The target, an MGMT family protein from Glycomycetaceae (possibly just one domain of it): MQEHEWSEQVEEVLNRLPEGTWTSYGELAELVGTGPRQVARFLAQGYGVANAFRVLRSNGTVSDGFRWSNPTYPDVHDALRCAGIRLSTNRVADSAQRLDAEELRELLKPDFEAHS

The starting nanobody, numbered sequentially along its chain: EVQLVESGGGLVQAGGSLRLSCAASGSIFSGYLMRWYRQAPGKQRELVASIISSGSTKYVDSVKGRFTISRDNAENTLYLQMNSLKPEDTAVYYCWDYPSRLATESYWGQGTQVTVSS

Structure prediction before any mutation:
């Protein structure tokens, strides 16, 4: 486990995002104890990190620096809608569908009782 | 698969109380992350309250101090106690559940109407 142990936690939680939910760079950073820019850099460099497109700015907008890992993928706003995320006419994701860091932690701890 | 059924809605005078229930059936009820949402006519569905496995709760500001989310894992039931109801609380109330660490699917109930008359 490298100094980026938090990157594995980010990958795990994103694999477990419930349908129709999104989160922010800041919430992921809070979850794993790093900064939002570090999370953004990791996701921009990640190879096949599931649901990376569902990580948005805290105000519900797609980051200006967002890039698909596979350039053949569709417009990110269409992908968000296909994932069940509601967008306003200004392309702002519905804040009621956002998960915060405390809720994201629930997704990481499916075997909380298995500490033996 | 999880099936969610809300109950306890109805017509109530302003200042009154209602207790909503959301019973889960079918699959094992995990209770890891659950929420109440509501949707007033012509508005987007909004978060009302959430509860996680530890029992920690969060509320939208407009209901703090008036509403209480709780759950009973033995009965596979989520509750919303609504006190000091106001006409602006009029909405269809939905429960939402993320019941299994084995899947990414979440589930919505069909909704229960709450109408608060002045």
């Amino acid at each position: 486990m490298q100094e980026h142990e938090w990157s594995e936690q980010v990958e795990e939680v994103l694999n477990r995002l419930p349908e129709g939910t999104w989160t922010s760079y800041g919430e992921l950073a809070e979850l794993v104890g790093t900064g939002p820019r570090q999370v953004a850099r990791f996701l921009a460099q990640g190879y096949g990190v599931a649901n990376a497109f569902r990580v948005l700015r805290s105000n519900g907008t797609v980051s200006d620096g967002f890039r698909w890992s596979n350039p053949t993928y569709p417009d990110v706003h269409d992908a968000l809608r296909c994932a069940g995320i509601r967008l306003s006419t200004n392309r702002v994701a519905d804040s009621a569908q956002r998960l915060d860091a405390e809720e994201l932690r629930e997704l990481l701890k499916p075997d909380f009782e298995a500490h033996s | 698969e999880v099936q969610l059924v809300e109950s306890g809605g109805g017509l109530v005078q302003a200042g009154g109380s209602l207790r909503l229930s959301c019973a889960a059936s079918g699959s094992i009820f995990s209770g890891y992350l659950m929420r109440w949402y509501r949707q007033a006519p012509g508005k987007q569905r909004e978060l009302v309250a959430s509860i996680i496995s530890s029992g920690s709760t969060k509320y939208v500001d407009s209901v703090k101090g008036r509403f209480t989310i709780s759950r009973d894992n033995a009965e596979n039931t989520l509750y919303l106690q609504m006190n000091s109801l106001k006409p602006e609380d009029t909405a269809v109330y939905y429960c939402w559940d993320y019941p299994s660490r084995l899947a990414t699917e979440s589930y919505w109930g069909q909704g229960t109407q709450v109408t608060v008359s002045s």

The site centred on an acidic helical stretch of the target carrying E102, E103 and E106, with A96 and D100 nearby. Beside it lay a nonpolar patch around P18 and L107, bordered by R16 and a loop running from K109 to F112. The nanobody approached with all three CDRs and some framework residues.

No affinities were measured here, and every structure and outcome is a computed prediction. Each variant was built on the best design so far, the current lead, and compared with it.

## Variant 1: R35K and R101P

In the binder's CDR1, R35 formed a salt bridge with target E103 and hydrogen-bonded to the backbone of target A96 and R98. In CDR3, R101 lay against target P110 and bonded to its backbone. The predicted outcome for binding was a steep decline.

The variant could not be placed reliably. Lysine keeps the charge but lacks arginine's broad hydrogen-bonding head, and proline constrains a loop, so either could have been responsible.

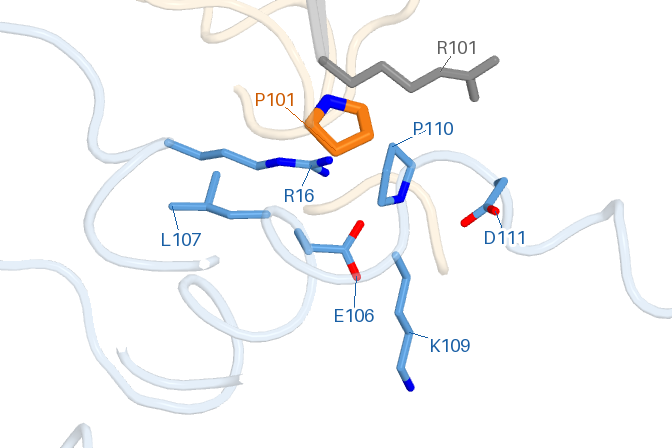
R101P overlaid on the earlier pose near target P110 and D111, with the old side chain gray, the new one orange and target residues blue. Here and below, any dashes link polar atoms that lie close in one sampled model; only those that persist from model to model count as bonds in the text.

## Variant 2: Y32F and S50D

Binder Y32 in CDR1 only grazed target E106 and P110, while S50 in CDR2 hydrogen-bonded to target E103. Relative to the current lead, the pair greatly weakened the predicted association.

No trustworthy pose emerged. Aspartate would put a negative charge beside target E103, making repulsion a plausible cause.

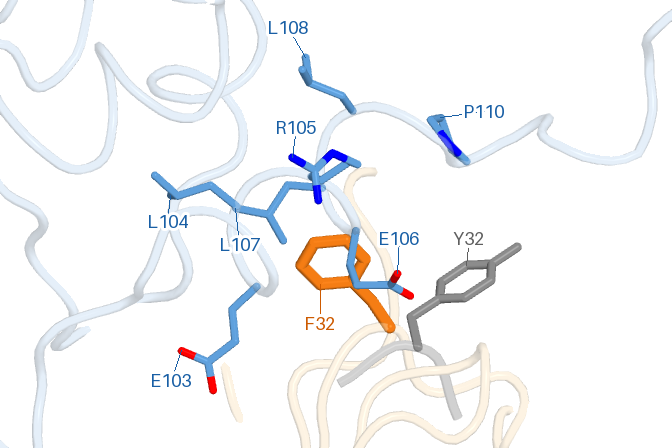
Y32F overlaid on the earlier pose, near target E106 and P110.

## Variant 3: Y98F

Binder Y98 in CDR3 rested against target P18 and L107, with a hydrogen bond to the backbone of target R16. Removing its hydroxyl improved predicted affinity, and Y98F was carried forward.

The ring kept its nonpolar contacts, but the hydrogen bond went, as did one between binder S56 and target E102. The contacts alone did not explain the gain; perhaps the patch simply suited a less polar ring.

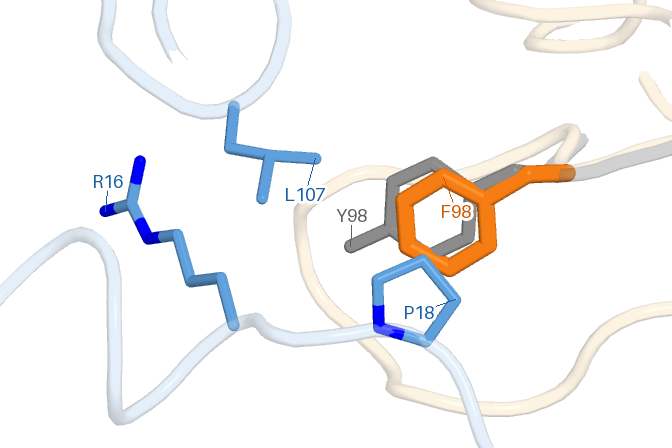
Y98F among target R16, P18 and L107.

## Variant 4: S100R and T104N

In the binder's CDR3, S100 had no persistent contact, while T104 touched target R16 and L17 and paired backbones with target E19. This variant was expected to bind more strongly, and it became the current lead.

Binder R100 reached a salt bridge with target D111, bonded to the backbone of target E106, L107 and K109, and lay along target R16 and L107. Those contacts probably outweighed the nearby positive charge of target R16. Binder N104 also touched that arginine and bonded to the backbone of target N15, so the credit could not be divided.

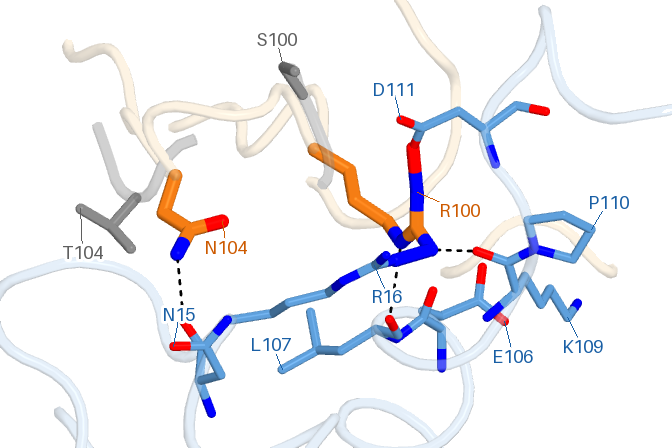
S100R and T104N with target N15, R16, L107 and D111.

## Variant 5: Y32D and N104D

Binder Y32 now hydrogen-bonded to the backbone of target P110, and N104 to that of target N15. Together the mutations sharply lowered predicted affinity.

The complex had no dependable model. Aspartate side chains normally cannot donate hydrogen bonds to backbone carbonyls, and extra negative charge may have suited this acidic site poorly.

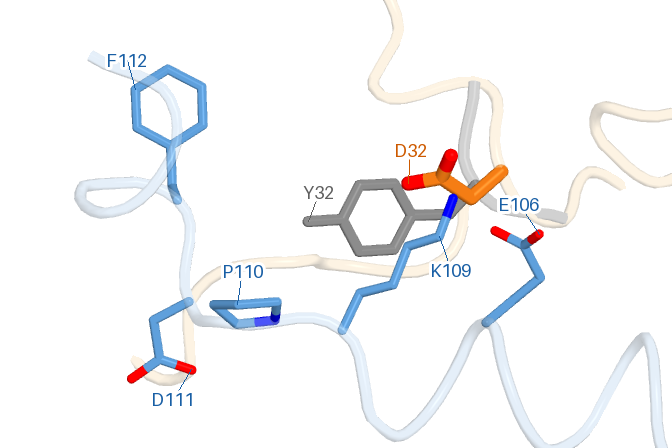
Y32D near target E106, P110 and D111.

## Variant 6: R35N and F98W

Binder R35 engaged target A96, R98 and E103, while F98 covered target P18 and L107. The prediction was that these mutations weakened binding severely.

No clear docking arrangement was found. Asparagine lacks arginine's reach and charge, and tryptophan may have crowded the patch.

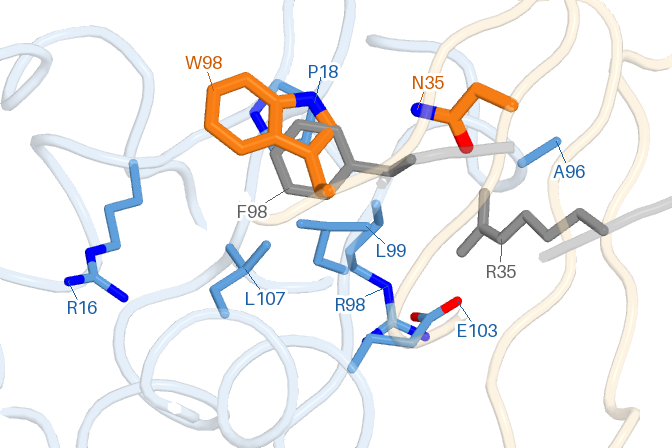
R35N and F98W with target P18, A96, R98, E103 and L107.

## Variant 7: I52F and F98W

Binder I52 in CDR2 leaned on target E103 and E106, and F98 on target P18 and L107. The computed result was a large drop in binding.

Again the pose was uncertain. Both replacements added bulk where side chains already fitted against the target, though tryptophan was never tested alone.

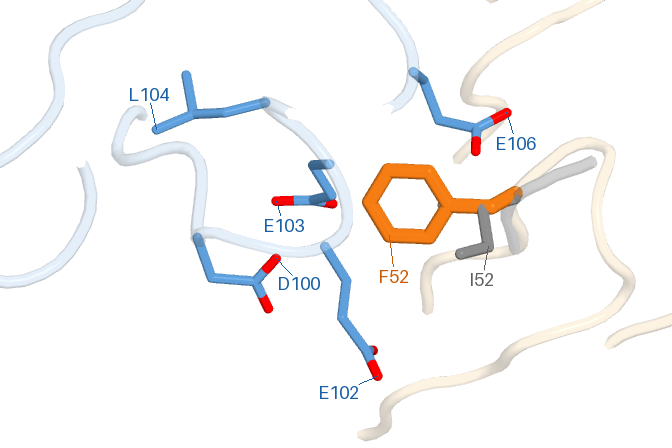
I52F overlaid on the earlier pose, beside target E103 and E106.

## Variant 8: F98L and N104F

Binder F98 spanned target P18 and L107, while N104 contacted target N15 and R16. Against the current lead, this pair left the modelled association far weaker.

Binder L98 reached target P18 but not L107, and F104 touched target R16 without bonding to N15. Binder R45 also lost a backbone bond to target R86, and I52 slipped off target E103. Leucine may have been too small to span the patch, although the lost polar contacts could also have mattered.

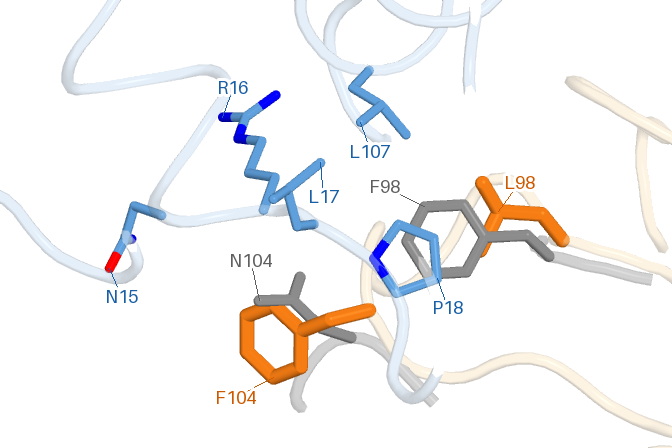
F98L and N104F with target N15, R16, P18 and L107.

## Variant 9: S53I and S106L

Binder S53 in CDR2 hydrogen-bonded to target E106 and K109, while S106 in CDR3 just brushed target E19. Predicted affinity fell heavily.

The variant found no convincing position. Isoleucine has no hydroxyl to offer those charged partners, which made S53I the likelier suspect.

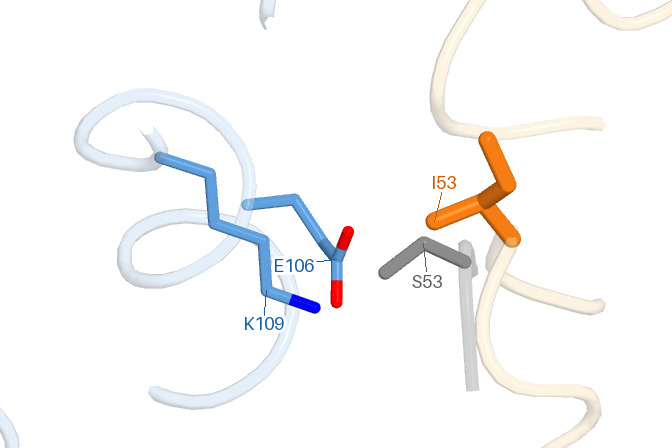
S53I beside target E106 and K109.

## Variant 10: Y32L and I52E

Binder Y32 bonded to the backbone of target P110, and I52 sat against target E103 and E106. Binding was expected to be much weaker than the current lead's.

The binding mode was unresolved. A new glutamate facing the target's glutamates would probably be repelled.

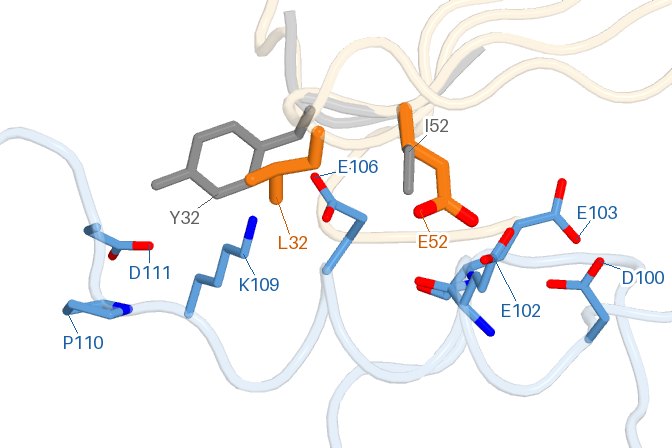
Y32L and I52E overlaid on the earlier pose, near target E103, E106 and P110.

## Variant 11: S56K and R100L

Binder S56 in CDR2 hardly met target E102, whereas R100 bonded to target D111 and the backbone nearby. The two mutations cut predicted affinity substantially.

Binder K56 formed a salt bridge with target E102, and K58 switched from that glutamate to target E103. Binder L100 held no lasting contact, so the new bridge apparently could not replace arginine's network.

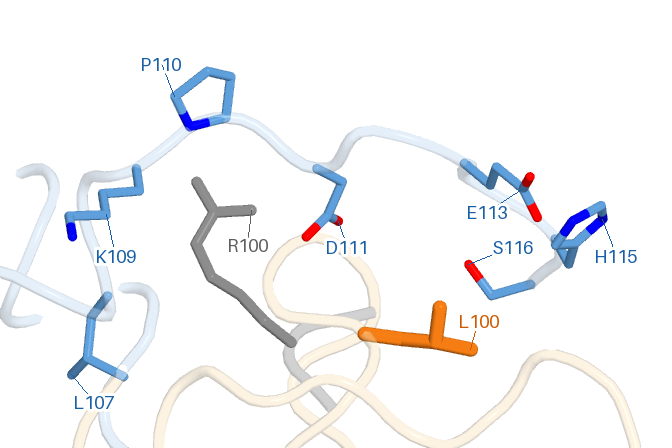
R100L near target L107, K109 and D111.

## Variant 12: F98D and S106L

Binder F98 lay over target P18 and L107, with S106 at the fringe of target E19. The models suggested that the pair greatly weakened binding.

No pose could be trusted. Burying aspartate against a nonpolar patch is usually costly, but S106L had now appeared in two poor variants and could not be cleared.

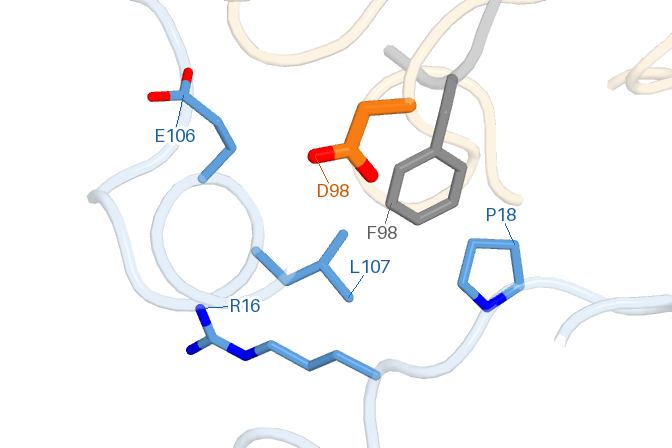
F98D near target R16, P18 and L107.

## Variant 13: Y32L and R100L

Both binder residues gripped the same target loop, Y32 at P110 and R100 at K109 and D111. The predicted outcome was a major loss of binding.

Binder L32 merely skimmed target E106, and L100 scarcely reached target D111. Leucine side chains cannot hydrogen-bond, which probably loosened the hold on this loop.

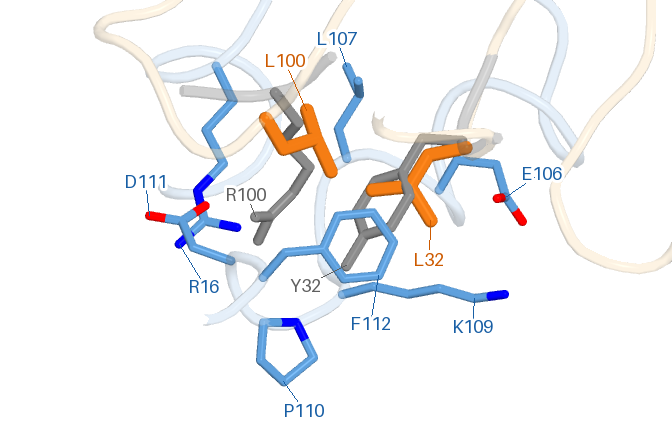
Y32L and R100L with target E106, P110 and D111.

## Variant 14: F98Y and R100D

Binder F98 contacted target P18 and L107, and R100 paired with target D111. Relative to the current lead, the computed association weakened drastically.

Binder Y98 regained its bond to target R16, but D100 made no stable contact, plausibly repelled by target D111. Binder R101 partly filled in at target L107 and K109, while K58 lost its bridge to target E102. Both mutations undid earlier changes that had accompanied predicted gains.

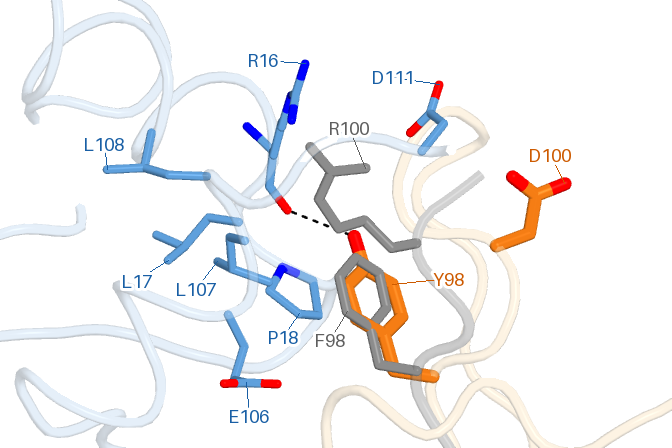
F98Y and R100D with target R16, P18, L107 and D111.

## Variant 15: Y32F and S50A

Binder Y32 hydrogen-bonded to the backbone of target P110, and S50 to target E103. Removing both hydroxyls left predicted affinity about as it was, and the current lead stayed.

Both bonds vanished, and binder K58 moved its salt bridge from target E102 to E103. Neither hydroxyl seemed essential, which pointed to S50D as the trouble in variant 2.

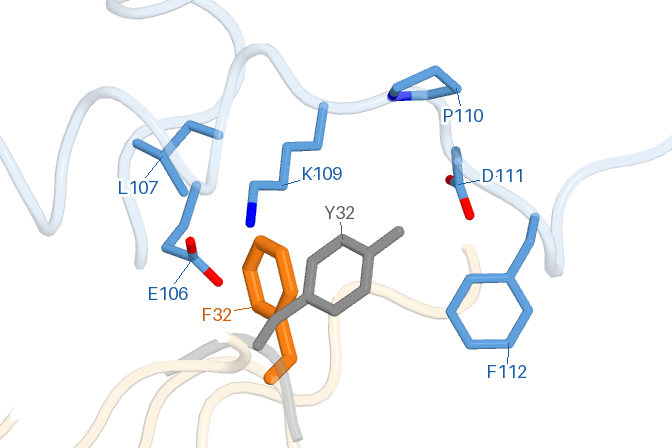
Y32F near target E106 and P110.

## Variant 16: K58N

Binder K58 in CDR2 formed salt bridges with target D100 and E102. This variant was expected to bind far more weakly.

Binder N58 made only glancing contact with target D100. With no second mutation involved, the likely lesson was that this acidic pair needed a long, positively charged partner.

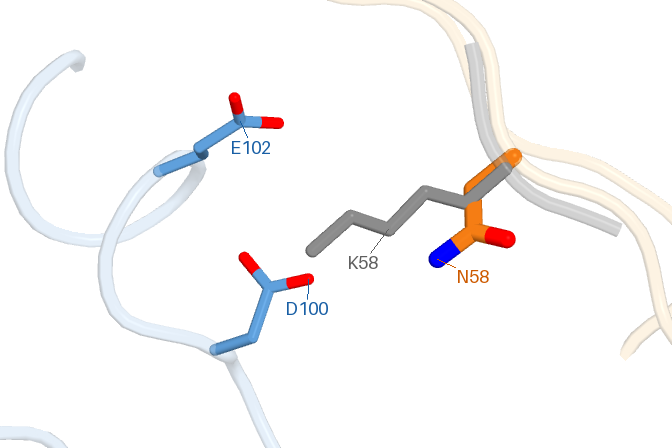
K58N beside target D100 and E102.

## Variant 17: I28T and S106A

Binder I28 in CDR1 had no consistent contact, and S106 only edged target E19. These mutations raised predicted affinity, and both were carried forward.

Binder T28 and A106 made only faint contact, with target F112 and E19 respectively. Elsewhere, binder Y32 settled against target K109 and N104 paired backbones with target E19, while R100 lost its bond to target E106. The mutated residues' own contacts did not explain the gain, which may have come from subtle loop adjustments.

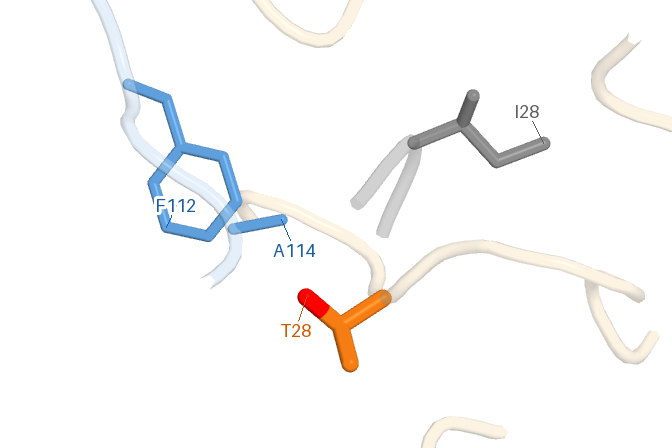
I28T near target F112 and A114, with the old binder overlaid on the new pose.

## Variant 18: R100L

Binder R100 bridged to target D111, touched target R16 and L107, and bonded to the backbone of target L107, K109 and F112. The prediction was that leucine weakened binding greatly.

Binder L100 kept no regular contact, and S30 and Y32 lost their holds on target F112 and P110, although S56 gained a bond to target E102. This isolated mutation suggested that arginine anchored the target loop for its neighbours too.

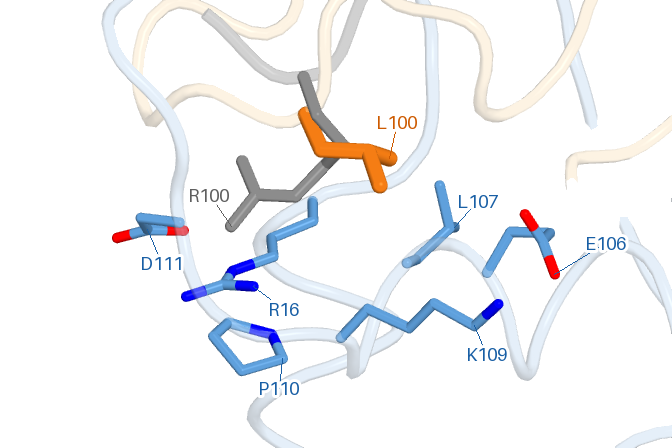
R100L with target R16, L107, K109 and D111.

## Variant 19: Y32L and L33I

In the binder's CDR1, Y32 contacted target K109 and P110, and L33 rested on target E103. The predicted outcome for binding was essentially no change, so neither mutation was kept.

Binder L32 gave up the loop contacts, while I33 touched both target E103 and E106. Binder S56 gained a bond to target E102 as K58 lost its bridge there, and contacts with target F112 dropped away. Tolerance of Y32L here suggested that I52E and R100L drove the losses in variants 10 and 13.

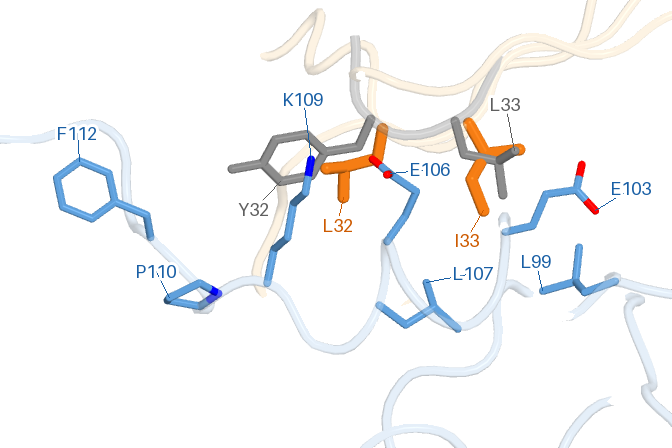
Y32L and L33I with target E103, E106, K109 and P110.

## The resulting design and what the target wants

The best design was variant 17: EVQLVESGGGLVQAGGSLRLSCAASGSTFSGYLMRWYRQAPGKQRELVASIISSGSTKYVDSVKGRFTISRDNAENTLYLQMNSLKPEDTAVYYCWDFPRRLANEAYWGQGTQVTVSS

It carried I28T, Y98F, S100R, T104N and S106A, had a confidently modelled interface, and was predicted to bind far better than the starting nanobody.

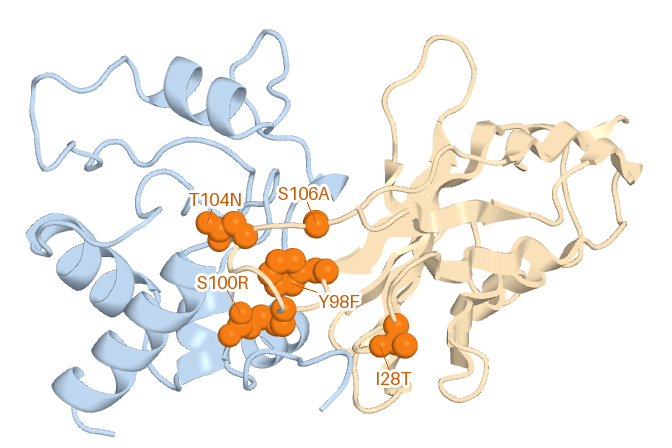
The whole final complex, with the target pale blue, the binder pale orange and side chains that differ from the start as orange spheres.

The predictions favored long, positive side chains facing the target's acids. Single mutations supported binder R100, at target D111 and the neighbouring backbone, and binder K58, at target D100 and E102. Binder R35, at target A96, R98 and E103, also looked important, though it was only changed in pairs.

Over target P18 and L107, the models preferred phenylalanine at binder position 98 to tyrosine, and variants with tryptophan, leucine or aspartate there all fared badly alongside other mutations. Paired results also favored keeping binder I52 against the helix, the hydroxyl of S53 beside target E106 and K109, and a neutral polar residue at binder position 104. Binder positions 32, 33 and 50 tolerated modest, uncharged replacements.

What the predictions disfavored most clearly was removing the positive anchors. Extra bulk at snug positions looked risky too, and every variant that added an acidic side chain was predicted to bind far worse.